# Fitting a nanobody to a helical face of HPr

The site considered here, on the bacterial phosphocarrier protein HPr, posed a problem of mixed chemistry. Its helices and loops placed long, positively charged side chains near small hydroxyl groups and exposed hydrocarbon. A binder had to cover the greasy parts while compensating any polar group that it stripped of water.

Target sequence: MYSKEVIVRNKTGIHARPATMFVKMASSFTSDISIEKDGKQANCKSLINILSMGITKDCKIKISADGFDEEKAVSELVKMVEAKFGEA

Starting nanobody (VHH): EVQLVESGGGVVQPGGSLRLSCAASGFTISDFVLYWYRQAAGIERELIASILDNGRIDYVDSVKGRFTISRDNSENTMYLQMNSLRAEDTGLYYCAAFDPDNPDYADLIYWGQGTLVTVSS

Backbone model:
């Protein structure tokens, strides 16, 4: 298992377009991937789960993966969050 | 210019089936993220099924194995096949759409007007 924490800095948080980008990337990895906010967890390969999290700007989240590609999965998802999902 | 029109709702007995349709105009449905929501009386709308622009499908646990979301790009129409219907499935069913490639409107979701499904014995 591999985990990293990151703070969401984009204006819209992880809703709509950012959530779609996140789920699409997470789904490209074979590892089981989860996201945690304030003790609530969601499957990163489920759009419905991710949207239910209500992740907004300035939320601290923890991305965890367990599997063959766990380190790459977490690293790439953290990079996406740090790049603000391409938002200005 | 974007419009979504639901149809196919009705009254059905428990264990029955219905197929809902969501006809889209003003956009190409394969370019958008598509949703089905439902709303029972006195509660919030619940997202129950989604299909991403890349074709990835997801369901809430309460409908997994009973409902099937699909789209027909030649008719620009999304469907929800509902099988093994239960009384708790009663409600207004809405389709919704979101353009994932337009960052200027990242929060804009387009909604239909809803179609009523009643499951009663």
């Amino acid at each position: 298992m591999y985990s990293k924490e990151v703070i969401v800095r984009n204006k819209t948080g992880i809703h709509a377009r950012p959530a779609t980008m996140f789920v699409k990337m997470a789904s490209s990895f074979t590892s089981d991937i989860s996201i945690e906010k304030d003790g609530k967890q969601a499957n990163c390969k489920s759009l419905i789960n991710i949207l239910s999290m209500g992740i907004t700007k300035d939320c601290k989240i923890k991305i965890s993966a367990d599997g063959f590609d766990e380190e790459k999965a977490v690293s790439e998802l953290v990079k996406m969050v740090e790049a603000k999902f391409g938002e200005a | 210019e974007v419009q979504l029109v639901e149809s196919g709702g009705g009254v059905v007995q428990p264990g029955g089936s219905l197929r809902l349709s969501c006809a889209a105009s003003g956009f190409t449905i394969s370019d958008f993220v598509l949703y089905w929501y439902r709303q029972a009386a006195g509660i919030e709308r619940e997202l129950i099924a989604s299909i991403l622009d890349n074709g990835r499908i997801d369901y809430v646990d309460s409908v997994k194995g009973r409902f099937t979301i699909s789209r027909d790009n030649s008719e620009n129409t999304m469907y929800l096949q509902m099988n093994s219907l239960r009384a708790e499935d009663t409600g207004l069913y809405y389709c919704a759409a979101f353009d994932p490639d337009n960052p200027d409107y990242a929060d804009l979701i387009y909604w239909g007007q809803g179609t009523l499904v009643t499951v009663s014995s």

All structures and outcomes described here were computed, and none was measured. Residues are numbered sequentially along each chain, without an antibody numbering scheme. Every replacement was made in the binder, and each variant was built on the running best and compared with it. The first running best was the starting design, which had no reliably predicted position on HPr.

## 1. D58F

The first replacement exchanged an aspartate in CDR2, the second binding loop, for an aromatic ring. With the starting pose uncertain, D58 had no assignable partners. Predicted binding was reduced, and the aspartate stayed. The variant could not be placed reliably either, so no contact explained the loss.

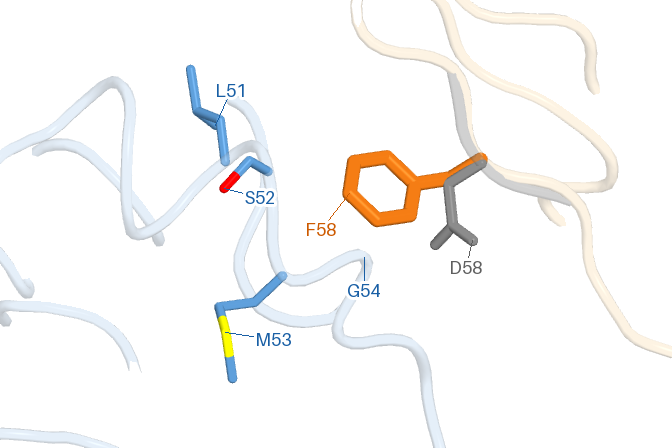
D58F near target L51, S52 and M53, with the old binder laid onto the new pose, the old side chain gray, the new one orange and target residues blue. Here and below, any dashes link polar atoms that lie close in one sampled model; the text goes by what most predictions agree on, which may be fewer bonds.

## 2. R56H

R56 in CDR2, whose partners were likewise unknown, became a shorter, mostly neutral histidine. Predicted binding was essentially unchanged, and the starting design remained the running best. H56 made no lasting contact with HPr. The arginine's charge was probably contributing little at this stage.

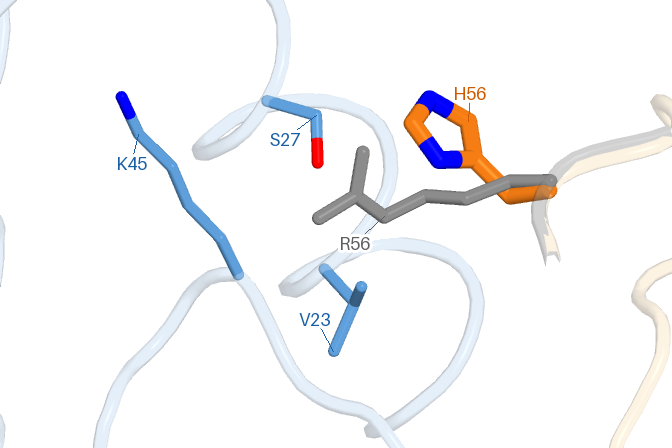
R56H beside target V23, S27 and K45.

## 3. D58G

Glycine removed the side chain of D58, still without defined contacts. This reduced predicted binding and was not kept. The pose remained unresolved, but losses with both a bulky residue and a minimal one suggested that the aspartate offered something beyond its size.

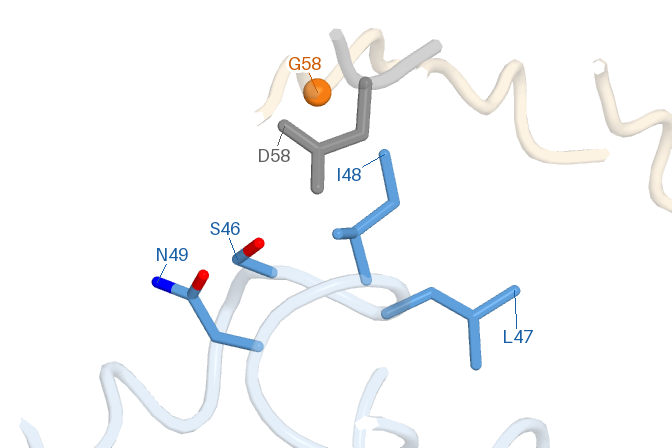
D58G with target S46, L47, I48 and N49.

## 4. A106P

In CDR3, proline replaced A106, which had no established partner. Predicted binding improved, and this variant became the running best.

The nanobody now had a defined pose. P106 rested against target T12 and R17, and its backbone formed a hydrogen bond with the backbone of that arginine. Proline's ring restricts backbone rotation, so it may have held the loop in a shape suited to this bond.

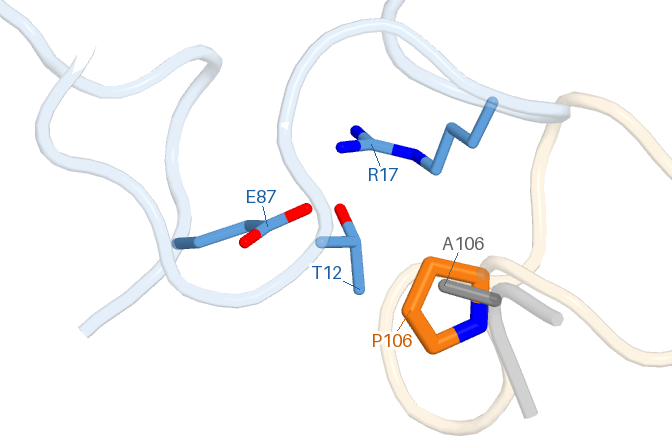
A106P among target T12, R17 and E87.

## 5. D53E+D58M+D107S

Three aspartates changed together. In CDR2, D53 had formed a salt bridge with target K24, while D58 had lain against target S46 and I48, hydrogen bonding to the serine and to the isoleucine's backbone. D107 in CDR3 had contacted target T12.

Predicted binding was greatly reduced, and the variant, which lacked a dependable pose, was dropped. Methionine cannot reproduce a carboxylate's hydrogen bonds, making D58M a plausible cause, though the three effects could not be separated.

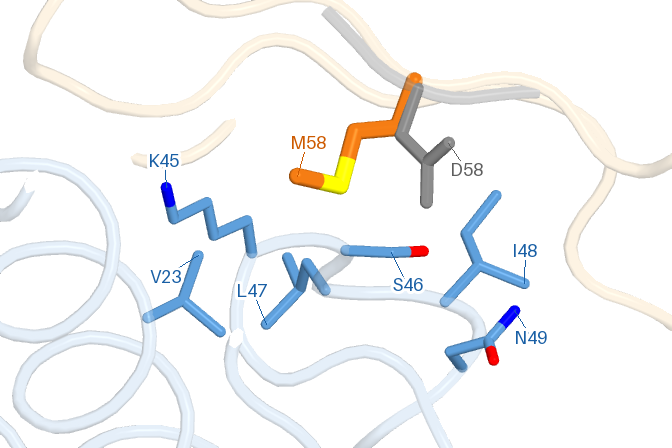
D58M near target S46, L47 and I48, with the variant laid onto the earlier design's pose.

## 6. Y35R

Y35 in CDR1 had only grazed target L47 before it became arginine. The result was a large reduction in predicted binding, so tyrosine was retained. No clear pose emerged. A charge may have been poorly tolerated beside the target's leucine, or the aromatic ring may have supported the binder's own loops.

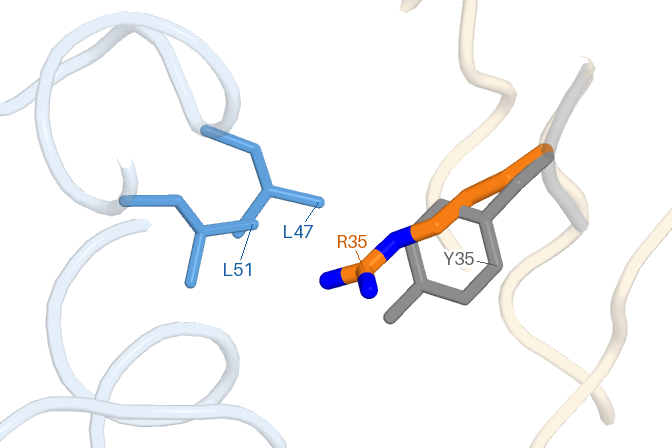
Y35R near target L47 and L51, with the variant laid onto the earlier design's pose.

## 7. R56M

Methionine replaced R56, which in the running best lay against target S27 and hydrogen bonded to it. Predicted binding improved, and R56M was carried forward with A106P.

M56 kept the contact without the hydrogen bond. Nearby, binder L52 gained contact with target K24, and binder D58 gained a hydrogen bond to the backbone of target L47. A flexible, uncharged side chain perhaps let the whole loop settle more favorably.

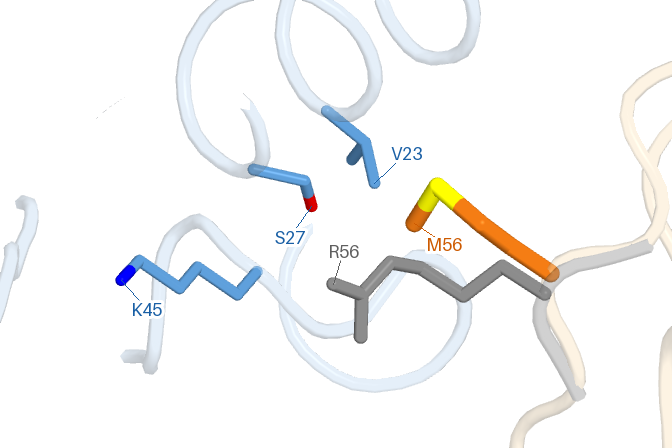
R56M alongside target V23, S27 and K45.

## 8. N54R

N54 in CDR2, which had leaned on target K24, became arginine. Predicted binding was sharply reduced, and the running best stood. The new contacts could not be determined. A likely difficulty was the added positive charge next to the target's lysine, although bulk could also have mattered.

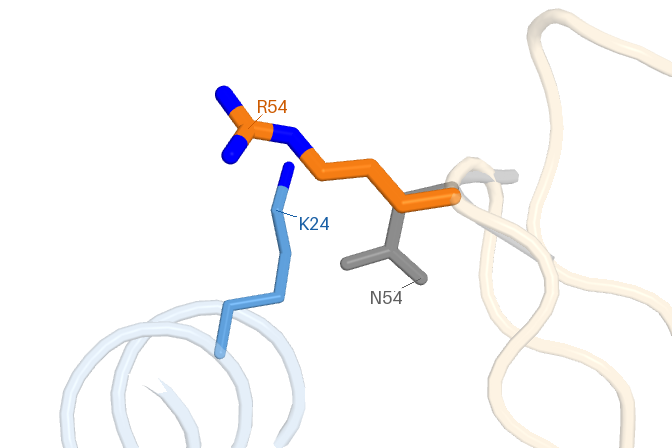
N54R and target K24.

## 9. N54Y+P106E+D107H

These replacements spanned two loops. N54 had contacted target K24, and D107 target T12. P106 had touched target T12 and R17 and made the backbone bond to the latter.

Predicted binding was greatly reduced, and none of the three was kept. The pose became uncertain. Losing the proline's constraint may have undone its earlier benefit, but either accompanying replacement could have contributed.

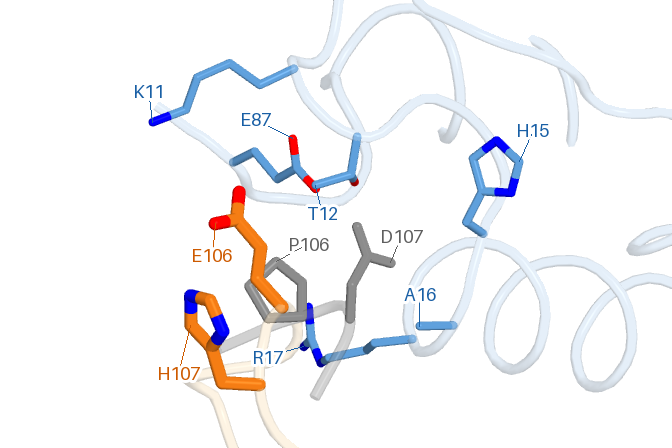
P106E+D107H near target T12, A16, R17 and E87.

## 10. V33Y+D53W+P100Y

Each binding loop received a large aromatic residue. V33 had lightly touched target T20 and L47, D53 had paired with target K24, and the backbone of P100 had hydrogen bonded to target R17.

The combination strongly reduced predicted binding and was discarded. With no trustworthy pose to inspect, crowding and loss of the salt bridge both remained possible explanations.

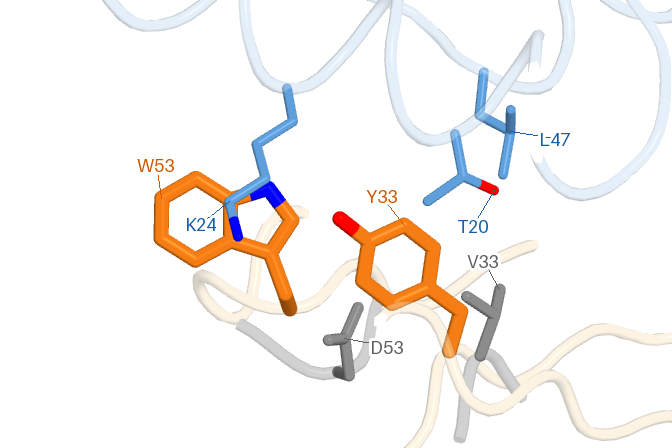
V33Y+D53W with target T20, K24 and L47.

## 11. L52H+D53T+D107E

Before these replacements, L52 had nestled against target K24 and L47, D53 had supplied the salt bridge to that lysine, and D107 had met target T12. Predicted binding was greatly reduced, leaving the running best in place.

The variant had no settled pose. Lysine offers both a hydrocarbon stem and a charged tip, and the CDR2 replacements may have removed a suitable partner for each, though neither was tested alone.

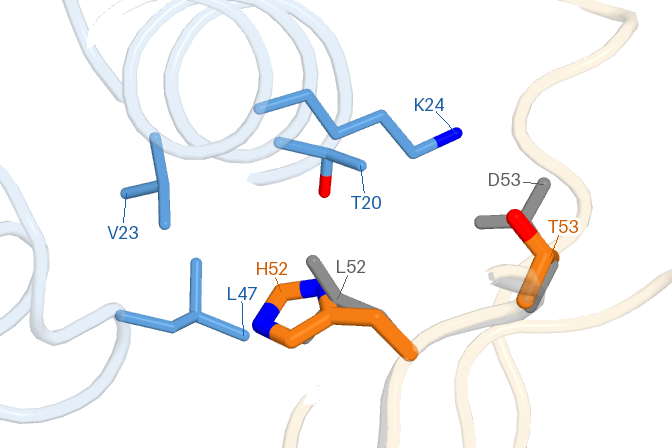
L52H+D53T near target T20, V23, K24 and L47, with the variant laid onto the earlier design's pose.

## 12. M56V

M56, resting on target S27, was shortened to a branched valine. Predicted binding was reduced, so methionine stayed.

V56 only brushed target S27 and K45. In CDR3, P106 lost its backbone bond to target R17, and D107 lost contact with target T12. These distant losses suggested that a local change had shifted how the whole nanobody sat.

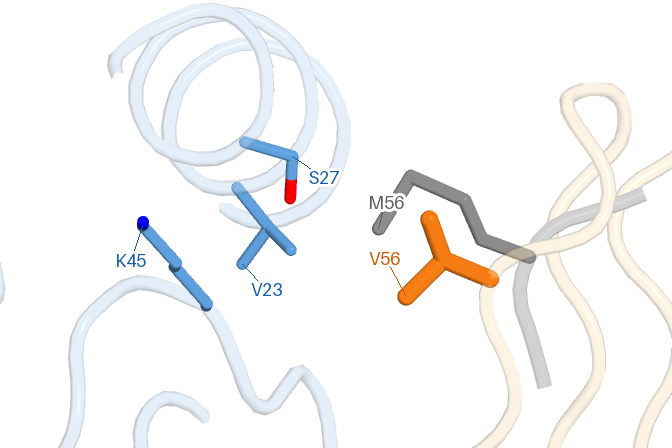
M56V beside target V23, S27 and K45.

## 13. P103E

Glutamate replaced P103 in CDR3, which had made marginal contact with target R17. Predicted binding was about unchanged, and the replacement was not adopted.

E103 formed a salt bridge with target R17, while binder D107 lost contact with target T12. The new attraction may have been offset by that loss, by added loop flexibility, or by the cost of taking water away from two charges.

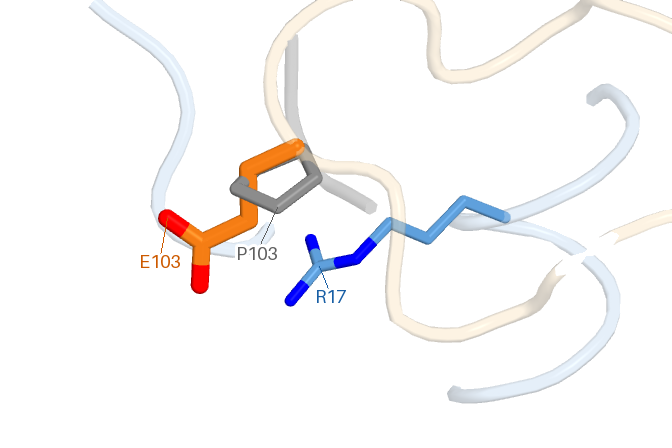
P103E and target R17.

## 14. F98L

F98 in CDR3 had pressed against target A16 and R17, and became the smaller, still hydrophobic leucine. Predicted binding improved greatly. The running best now carried R56M+F98L+A106P.

L98 kept both partners. Binder P106 gained contact with target E87, while binder D107 parted from target T12. Leucine may have fitted the space better than a rigid ring, although these modest contact changes did not fully explain so large a gain.

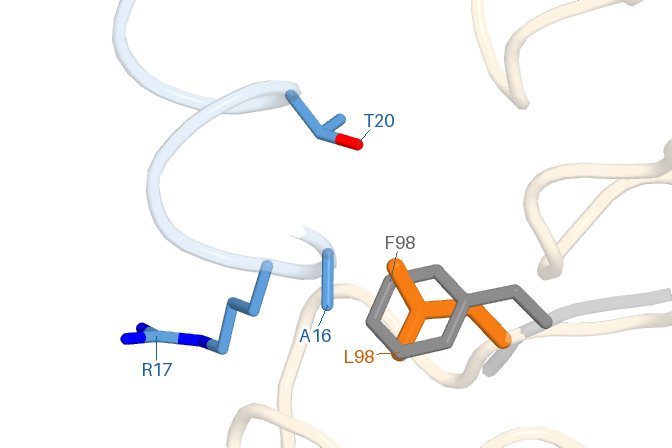
F98L with target A16, R17 and T20.

## 15. P106G

P106, then lying against target R17 and E87 and bonded to the arginine's backbone, became glycine. A large reduction in predicted binding followed, and proline was retained.

G106 merely skimmed target A16, and the backbone bond was gone. Binder N54 also lost contact with target K24, as did binder P103 with target R17. This isolated replacement supported the idea that proline's stiffness and ring surface helped organize the wider interface.

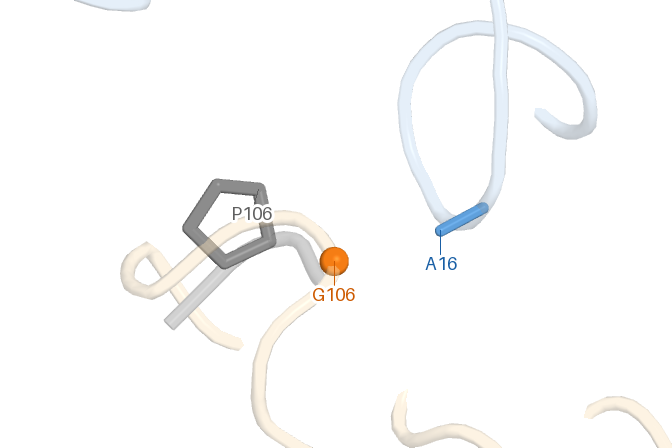
P106G near target A16, with the old binder laid onto the new pose.

## 16. S50W+D99E+P106D

S50 in CDR2 had been in slight contact with target L47 and I48, and D99 in CDR3 with target R17. P106 had provided its backbone bond to target R17 and its contacts with that residue and target E87.

Predicted binding was greatly reduced, and the variant was set aside. Its pose could not be established. Removing the proline was consistent with earlier losses, though tryptophan's bulk or the longer glutamate might also have interfered.

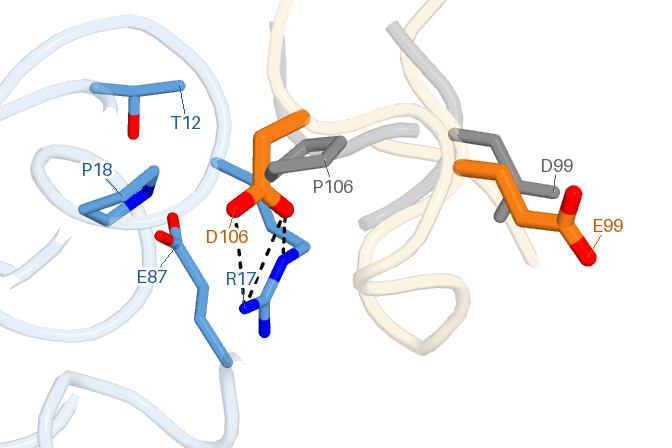
D99E+P106D among target T12, R17, P18 and E87.

## 17. I29V+S30G+M56I

I29 and S30 in CDR1, neither in steady contact with HPr, were made smaller, while M56, which lay against target S27, became isoleucine. Predicted binding improved, and all three replacements were kept.

V29 and G30 still had no persistent partners, and I56 touched target S27 only lightly. The contacts therefore did not explain the gain. A subtle change in loop shape was possible, but no single replacement could be credited.

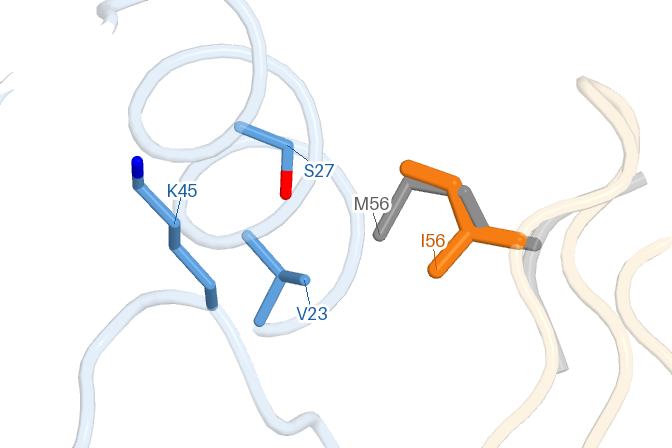
M56I near target V23, S27 and K45.

## The best design and what the predictions favored

The overall best design carried I29V+S30G+R56I+F98L+A106P. Its predicted binding was greatly improved over the start, and its interface was modelled with confidence.

Final sequence: EVQLVESGGGVVQPGGSLRLSCAASGFTVGDFVLYWYRQAAGIERELIASILDNGIIDYVDSVKGRFTISRDNSENTMYLQMNSLRAEDTGLYYCAALDPDNPDYPDLIYWGQGTLVTVSS

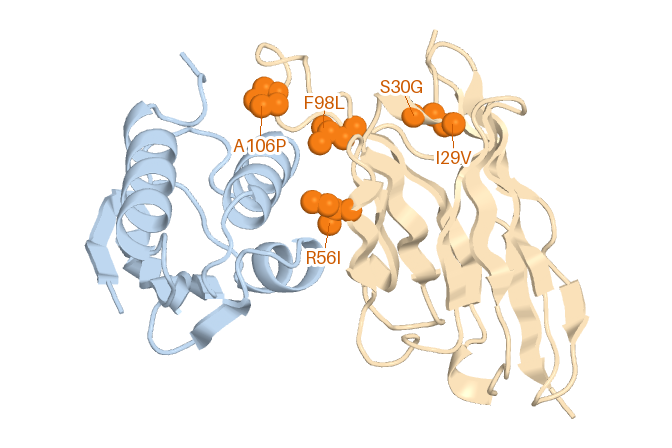
The whole final complex, with HPr pale blue, the nanobody pale orange and side chains that differ from the start as orange spheres.

The predictions favored a CDR3 shaped around target R17. Proline at binder position 106 and leucine at 98 had the clearest support from single replacements. The backbones of binder P100 and P106 supplied hydrogen bonds to the arginine, whereas adding a salt bridge from position 103 brought no net gain.

In CDR2, the favored design surrounded target K24 with hydrophobic L52, acidic D53 and neutral N54. Binder D58 hydrogen bonded to target S46 and the backbone of target L47 and I48, a role suited to a short carboxylate. Binder position 56 did well with methionine, or with isoleucine alongside the CDR1 replacements, and less well with valine. Further packing came from binder V33 against target T20 and from the binder's own framework L47 against target I48.

On the binder, the predictions argued against removing P106 or D58 and against arginine at 35 or 54. Replacing D53 or adding large aromatics at 33, 50 or 100 also looked unfavorable, though that evidence came only from combined replacements.